Mutating a helical minibinder against a Paracoccus DUF4174 protein

The target is a DUF4174 domain-containing protein from Paracoccus. Its site combines an arginine-rich helical region with a nearby strand and loops, one of which carries a tryptophan.

Target sequence: MAASVEEWRQNKAAPLAADTVDLDAFRWEARPVVVMAPSADDADFTRQMEVFAEAAAEIAERDMVIVTDTDPQADGTLRRKLSPQGFAVYLIGKDGGVKFSAAEPVGMSRLAEIIDAMPMRRREMRDDG

Starting binder, 63 residues: MPYLSADELAEIVDRIFDPLIKEAKRRGLGERVLKPIKAERQAAQAIIERIAEAERKEAERKK

The two are predicted to dock like this:
């Protein structure tokens, strides 16, 4: 069952499995953060998801959508496009461009710094605070 | 050599498109008119976001 933008809006910080997500549907609505791992038990994956679990308000404020892919055998479209090697995290802008990537867990403060420098994010903060 | 920053470009795009979209809505124009206008704004915004990314990467490289 595919996740919808409307369902995401009801709980923006809730992670979504990559096989339920069409990123084109989120274009101009959300900033995907794609967390790729070789398994759900991966230590870096666990660490990254703990960071996000503690940052729900920051995630929601910035219209982030957390997308997880822990099954390389599924060979989904997003995994083919990004071509990760083991654990990887990607920040995708509302414009669809990859703005940041890392092969190790990233803190919420680093992601927020990158997002808050984006022109569209600055307009969002001016218009609604 | 002075340049126009991504933030300054975004402000110019907003000053062009905000009143255009607002007036189209006030007049009750349908999606046949609004959709192309919004698409052009989004295309301009995508360019601006790419410029901002390049500015950020350049600033990081100089550190």
């Amino acid at each position: 069952m595919a996740a919808s933008v409307e369902e995401w809006r009801q709980n923006k910080a809730a992670p979504l499995a990559a096989d339920t997500v069409d990123l084109d549907a989120f274009r101009w609505e959300a900033r995907p953060v794609v967390v790729m791992a070789p398994s759900a038990d991966d230590a870096d994956f666990t660490r990254q998801m703990e960071v996000f679990a503690e940052a729900a308000a920051e995630i929601a404020e910035r219209d982030m959508v957390i997308v997880t892919d822990t099954d390389p055998q599924a060979d989904g479209t997003l995994r083919r496009k990004l071509s990760p090697q083991g654990f990887a995290v990607y920040l995708i802008g509302k414009d669809g461009g990859v703005k940041f990537s890392a092969a190790e867990p990233v803190g919420m403060s680093r992601l927020a710094e990158i997002i808050d420098a984006m022109p569209m994010r600055r307009r969002e903060m001016r218009d609604d605070g | 050599m002075p340049y126009l920053s991504a933030d300054e470009l975004a402000e110019i795009v907003d000053r062009i498109f905000d009143p255009l979209i607002k007036e189209a809505k006030r007049r009750g124009l349908g999606e046949r008119v609004l959709k192309p206008i919004k698409a052009e704004r989004q295309a301009a915004q995508a360019i601006i976001e790419r410029i901002a990314e390049a500015e950020r990467k350049e600033a990081e490289r100089k550190k």

All structures and outcomes here come from computational prediction, and none has been confirmed by experiment. Each design is made from the running best, initially the starting binder. Mutations are always in the binder, and target residues are labelled as such.

Design 1 makes D14->R in helix 1, where the aspartate forms salt bridges with target R123 and R126. Computed binding goes down sharply, and the binder has no reliable placement. The likely cause is a positive charge facing two arginines.

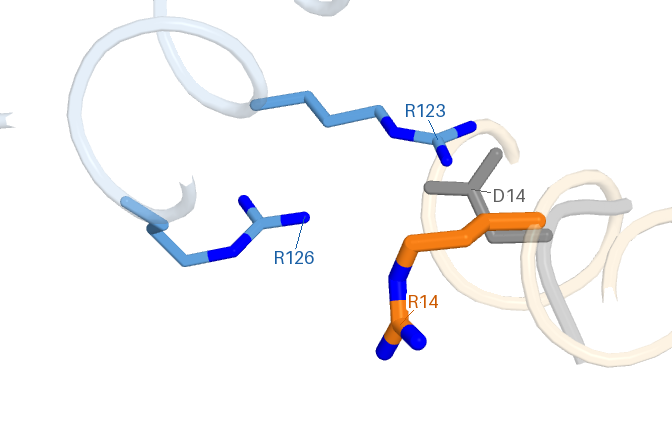
D14->R overlaid on the earlier pose near target R123 and R126, with the old side chain gray, the new one orange and target residues blue. The close-ups each come from a single predicted structure, whose polar contacts are dashed; a bond that most other predictions lack is treated as absent in the text.

Design 2 makes E49->Q in helix 2. The glutamate lies against target D95, P119 and M120 and hydrogen bonds to the backbone of that methionine. The mutation is predicted to be very damaging. No clear binding mode remains, and since glutamine is nearly the same size, the charge probably matters.

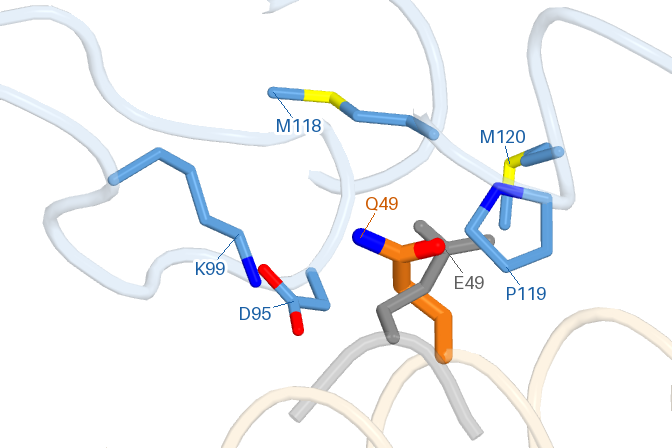
E49->Q among target D95, M118, P119 and M120.

Design 3 pairs A46->L, at an alanine resting on target W28, with E49->D, which shortens the acid reaching target M120. It comes out far behind in the prediction, with no settled pose. Leucine may crowd the tryptophan, but the two effects cannot be separated.

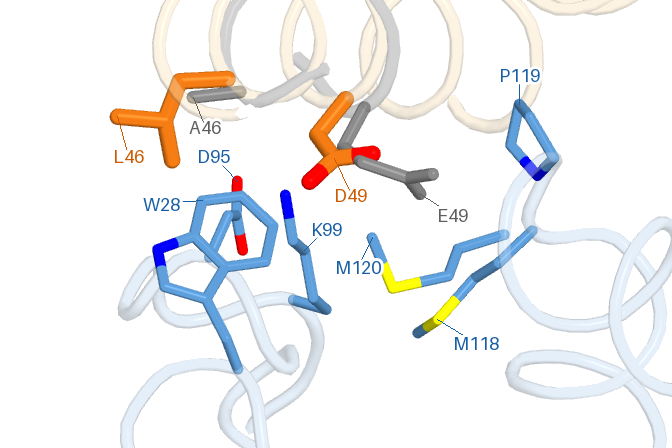
A46->L and E49->D on the earlier pose, with target W28, D95 and M120.

Design 4 makes A6->G at a residue that only grazes target P119. The modelled interface deteriorates badly and its geometry becomes uncertain. So faint a contact does not explain this, though glycine may destabilize helix 1.

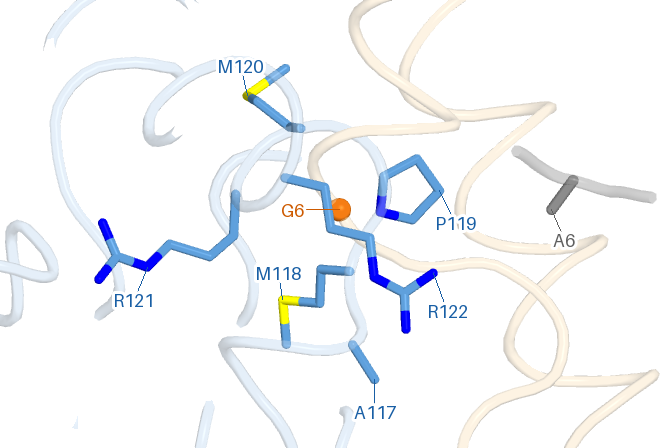
A6->G on the earlier pose, near target P119 and R122.

Design 5 combines D14->T, at the acid paired with target R123 and R126, and Q42->L, at a glutamine against target W28. Computed binding falls steeply, leaving no dependable complex. Lost charge pairing is plausible, although either mutation could be responsible.

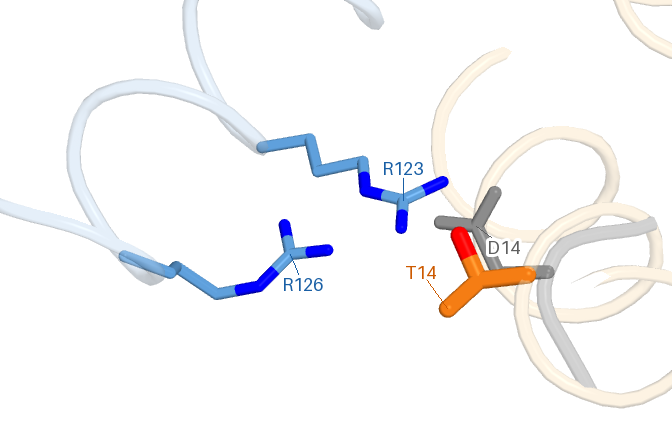
D14->T on the earlier pose, facing target R123 and R126.

Design 6 makes E53->W, replacing the salt bridge partner of target K99. This is predicted to be harmful, though less so than the preceding changes. The new contacts are uncertain, but a bulky neutral ring presumably suits the lysine less well than an acid does.

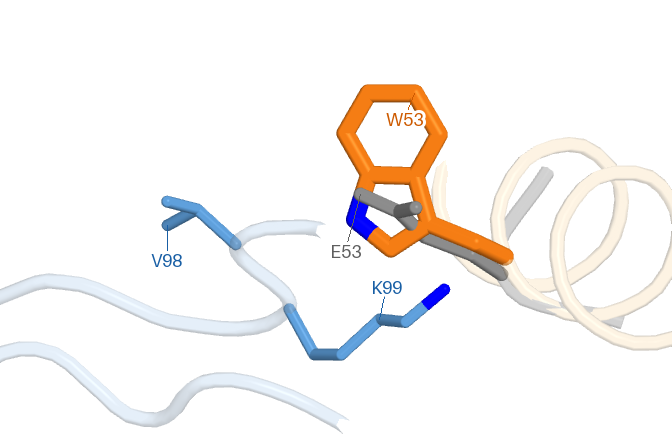
E53->W beside target V98 and K99.

Design 7 makes A43->R at a position with no consistent target contact. It is predicted to be tolerated, with essentially no change, and is not kept. The arginine finds no steady partner either, which may be why. Binder R56 loses its contact with target I114.

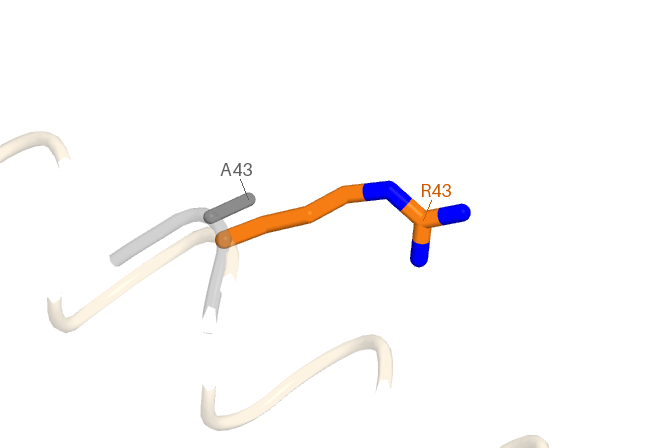
A43->R, with no target residue near enough to draw.

Design 8 makes D7->L and Q42->I, at residues that form a salt bridge with target R122 and touch target W28, respectively. The pair is predicted to be very harmful, and no convincing pose emerges. Both swap polar groups for hydrocarbon, which may suit these positions poorly.

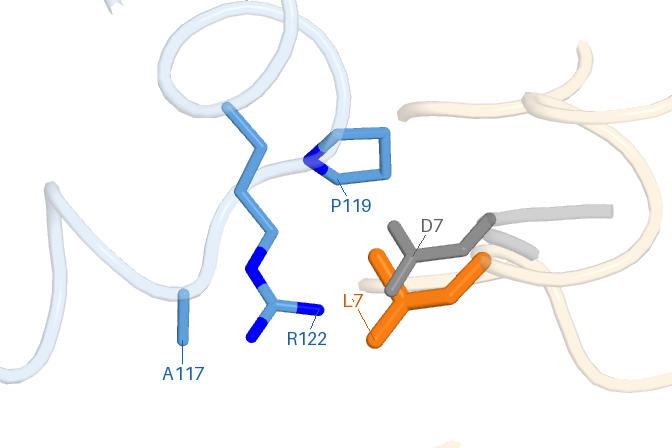
D7->L near target A117, P119 and R122.

Design 9 combines D7->L, R41->Q and E49->S. Binder D7 pairs with target R122, binder R41 sits near the similarly charged target R123, and binder E49 bonds to the target M120 backbone. Computed binding drops a long way, and the docking is unresolved. Losing two acids may outweigh any relief of repulsion.

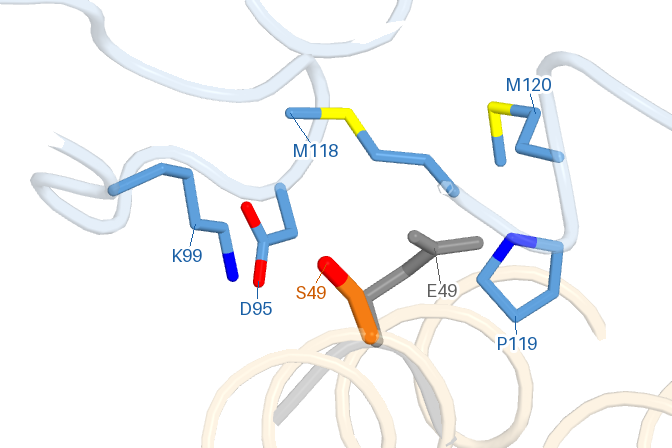
E49->S on the earlier pose, with target M118, P119 and M120.

Design 10 makes Q42->A, E49->D and R56->Q. The first two positions contact target W28 and M120, respectively, while binder R56 bonds to the target K99 backbone, touches target I114 and lies near target R110. The design comes out well behind, without a trustworthy predicted pose. Shortening three contacting side chains together may remove too much.

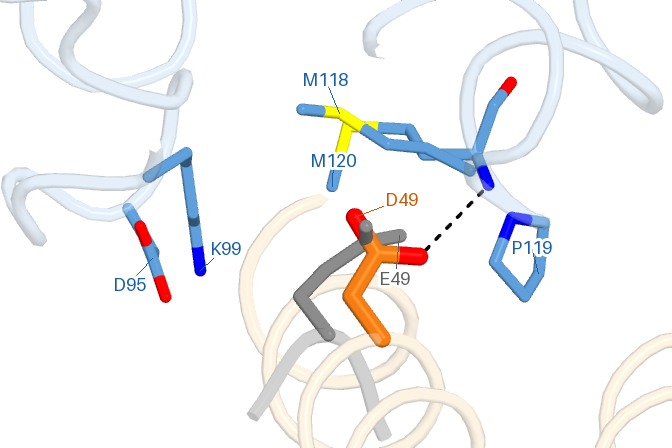
E49->D near target D95, K99 and M120.

Design 11 makes D14->P and R41->Q, replacing an acid paired with target R123 and R126 and a base close to target R123. The modelled interface deteriorates severely, with no clear arrangement left. Proline cannot form those salt bridges and probably disrupts helix 1 too.

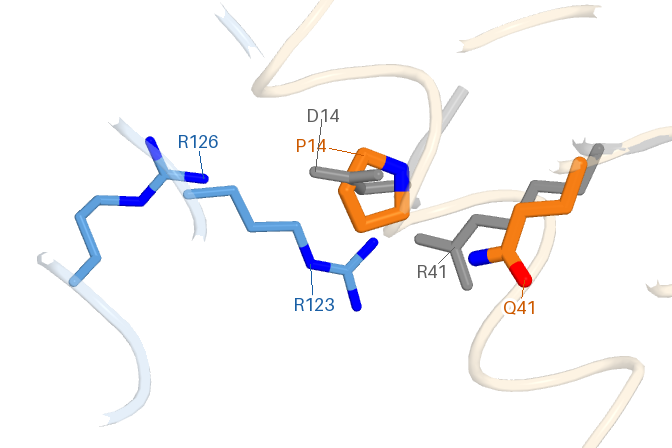
D14->P and R41->Q on the earlier pose, by target R123 and R126.

Design 12 combines R41->E near target R123, I48->A at a contact with target P119, and E49->D at the bond to the target M120 backbone. Computed binding goes up, and this becomes the running best.

Binder E41 now forms a salt bridge with target R123, though it is close to target D127. Binder A48 still touches target P119, and binder D49 keeps the backbone bond while contacting target M118 and M120. Elsewhere, binder A10 reaches target P119, and binder Q42 gains a bond to the target W28 backbone and contact with target M120. Packing is lost between binder D14 and target R123, and between binder Q45 and target W28. Smaller side chains at 48 and 49 may let the helices settle closer. No single mutation can be credited, and the earlier losses with E49->D suggest that context matters.

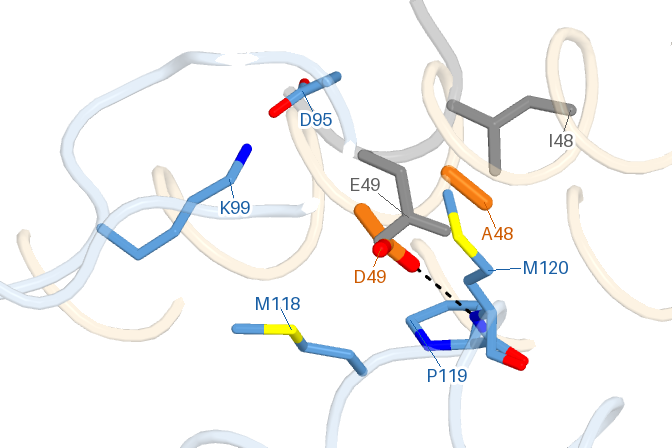
E49->D and I48->A against target M118, P119 and M120.

Design 13 makes D14->R, Q42->I and A48->I. The old residues contact target R123 and R126, target W28 and M120, and target P119, respectively. The combination is predicted to be highly damaging and cannot be placed with confidence. Charge repulsion, a lost backbone bond and renewed bulk could all contribute.

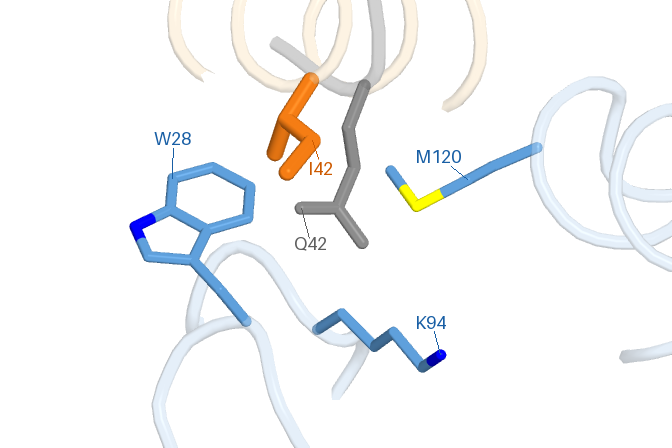
Q42->I beside target W28, K94 and M120.

Design 14 makes Q45->E at a glutamine lying against target M120. The modelled interface improves, and the mutation is carried forward. The glutamate touches the same methionine, so contacts do not explain the gain. Longer-range attraction to the target's arginines is one possibility.

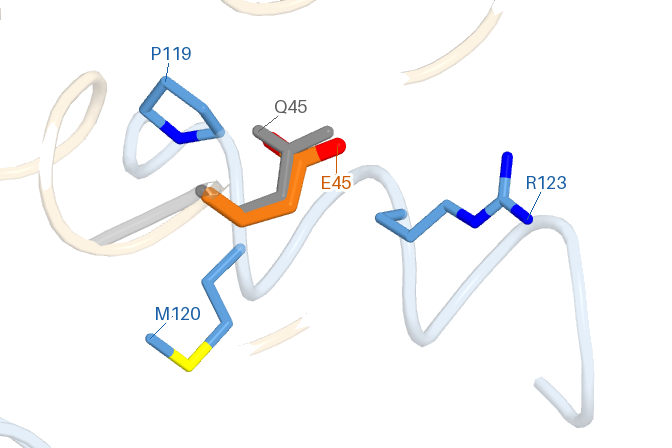
Q45->E with target P119, M120 and R123.

Design 15 pairs K22->E, at a residue without a steady target partner, with A43->R, at an alanine that now just brushes target W28. It comes out ahead in the prediction, and both are kept. Binder R43 rests against the tryptophan, while binder E22 remains unengaged. Arginine suits aromatic rings and may reach this one better than in design 7, but the more negative overall charge could also help.

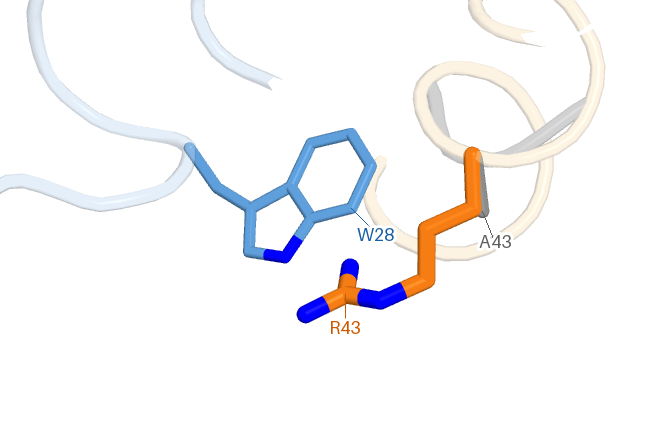
A43->R next to target W28.

Design 16 makes E41->R, restoring the original residue where glutamate pairs with target R123 and sits near target D127. This is predicted to be advantageous and gives the new running best. Binder R41 touches target R123 despite the like charges of target R123 and R126. Binder E45 gains a salt bridge to target R123, while binder D14 and D18 lose theirs. The target arginine seems to switch to an acid that was absent in design 12, which may make an acid at 41 unnecessary.

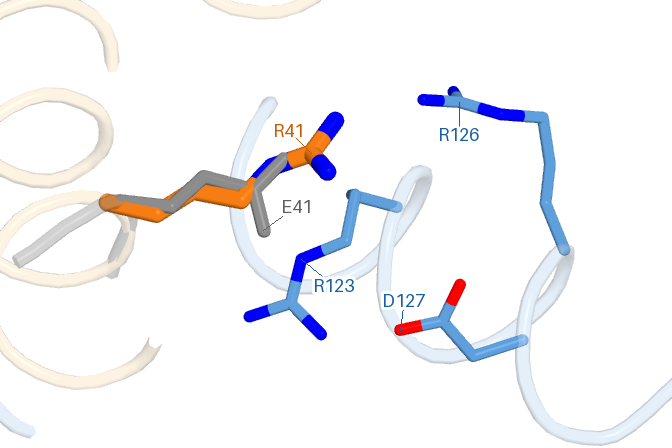
E41->R among target R123, R126 and D127.

Design 17 makes A46->L and D49->L. The alanine sits against target W28 and D95, and the aspartate touches target M118 and bonds to the target M120 backbone. Computed binding goes down heavily, with no credible pose. A leucine side chain cannot make that bond, and the one at 46 may be too large.

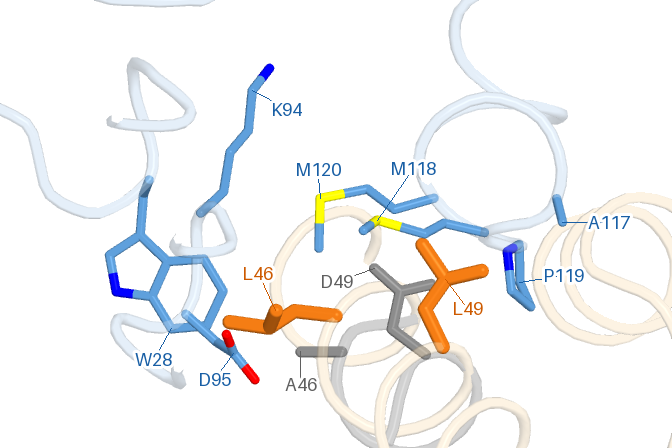
A46->L and D49->L on the earlier pose, with target W28, D95, M118 and M120.

The overall best is design 16, carrying K22->E, A43->R, Q45->E, I48->A and E49->D. It comes out far ahead of the start in the prediction, with a confidently modelled interface.

Final sequence: MPYLSADELAEIVDRIFDPLIEEAKRRGLGERVLKPIKAERQRAEAIADRIAEAERKEAERKK

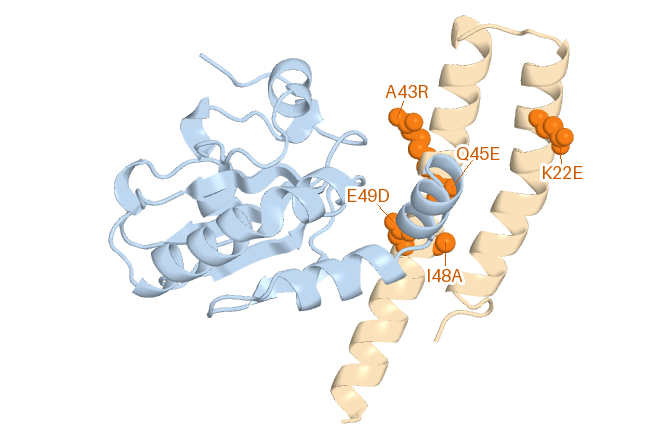
The final complex, with the target pale blue, the binder pale orange and side chains that differ from the start as orange spheres.

The predictions favor a binder whose second helix carries most of the interface. At its center they favor an acid at 49, bonded to the target M120 backbone, with alanines at 10 and 48 against target P119. Around target W28, the preferred design has a hydrogen-bonding glutamine at 42, an arginine at 43 and a small residue at 46, though these preferences rest on combined mutations.

Around that center they favor complementary charges: binder D14, E45, E53 and E60 pair with target R126, R123, K99 and R110, respectively, and binder R50 pairs with target D95. Binder R56 bonds to the target K99 backbone. Positions 50 and 60 are untested, and arginine is preferred to glutamate at 41 with binder E45 present. The predictions argue against reversing the charge at 14, removing the acid at 49 or 53, and putting glycine at 6. With less certainty, they also disfavor proline at 14 and large hydrophobic residues at 7, 42 or 46.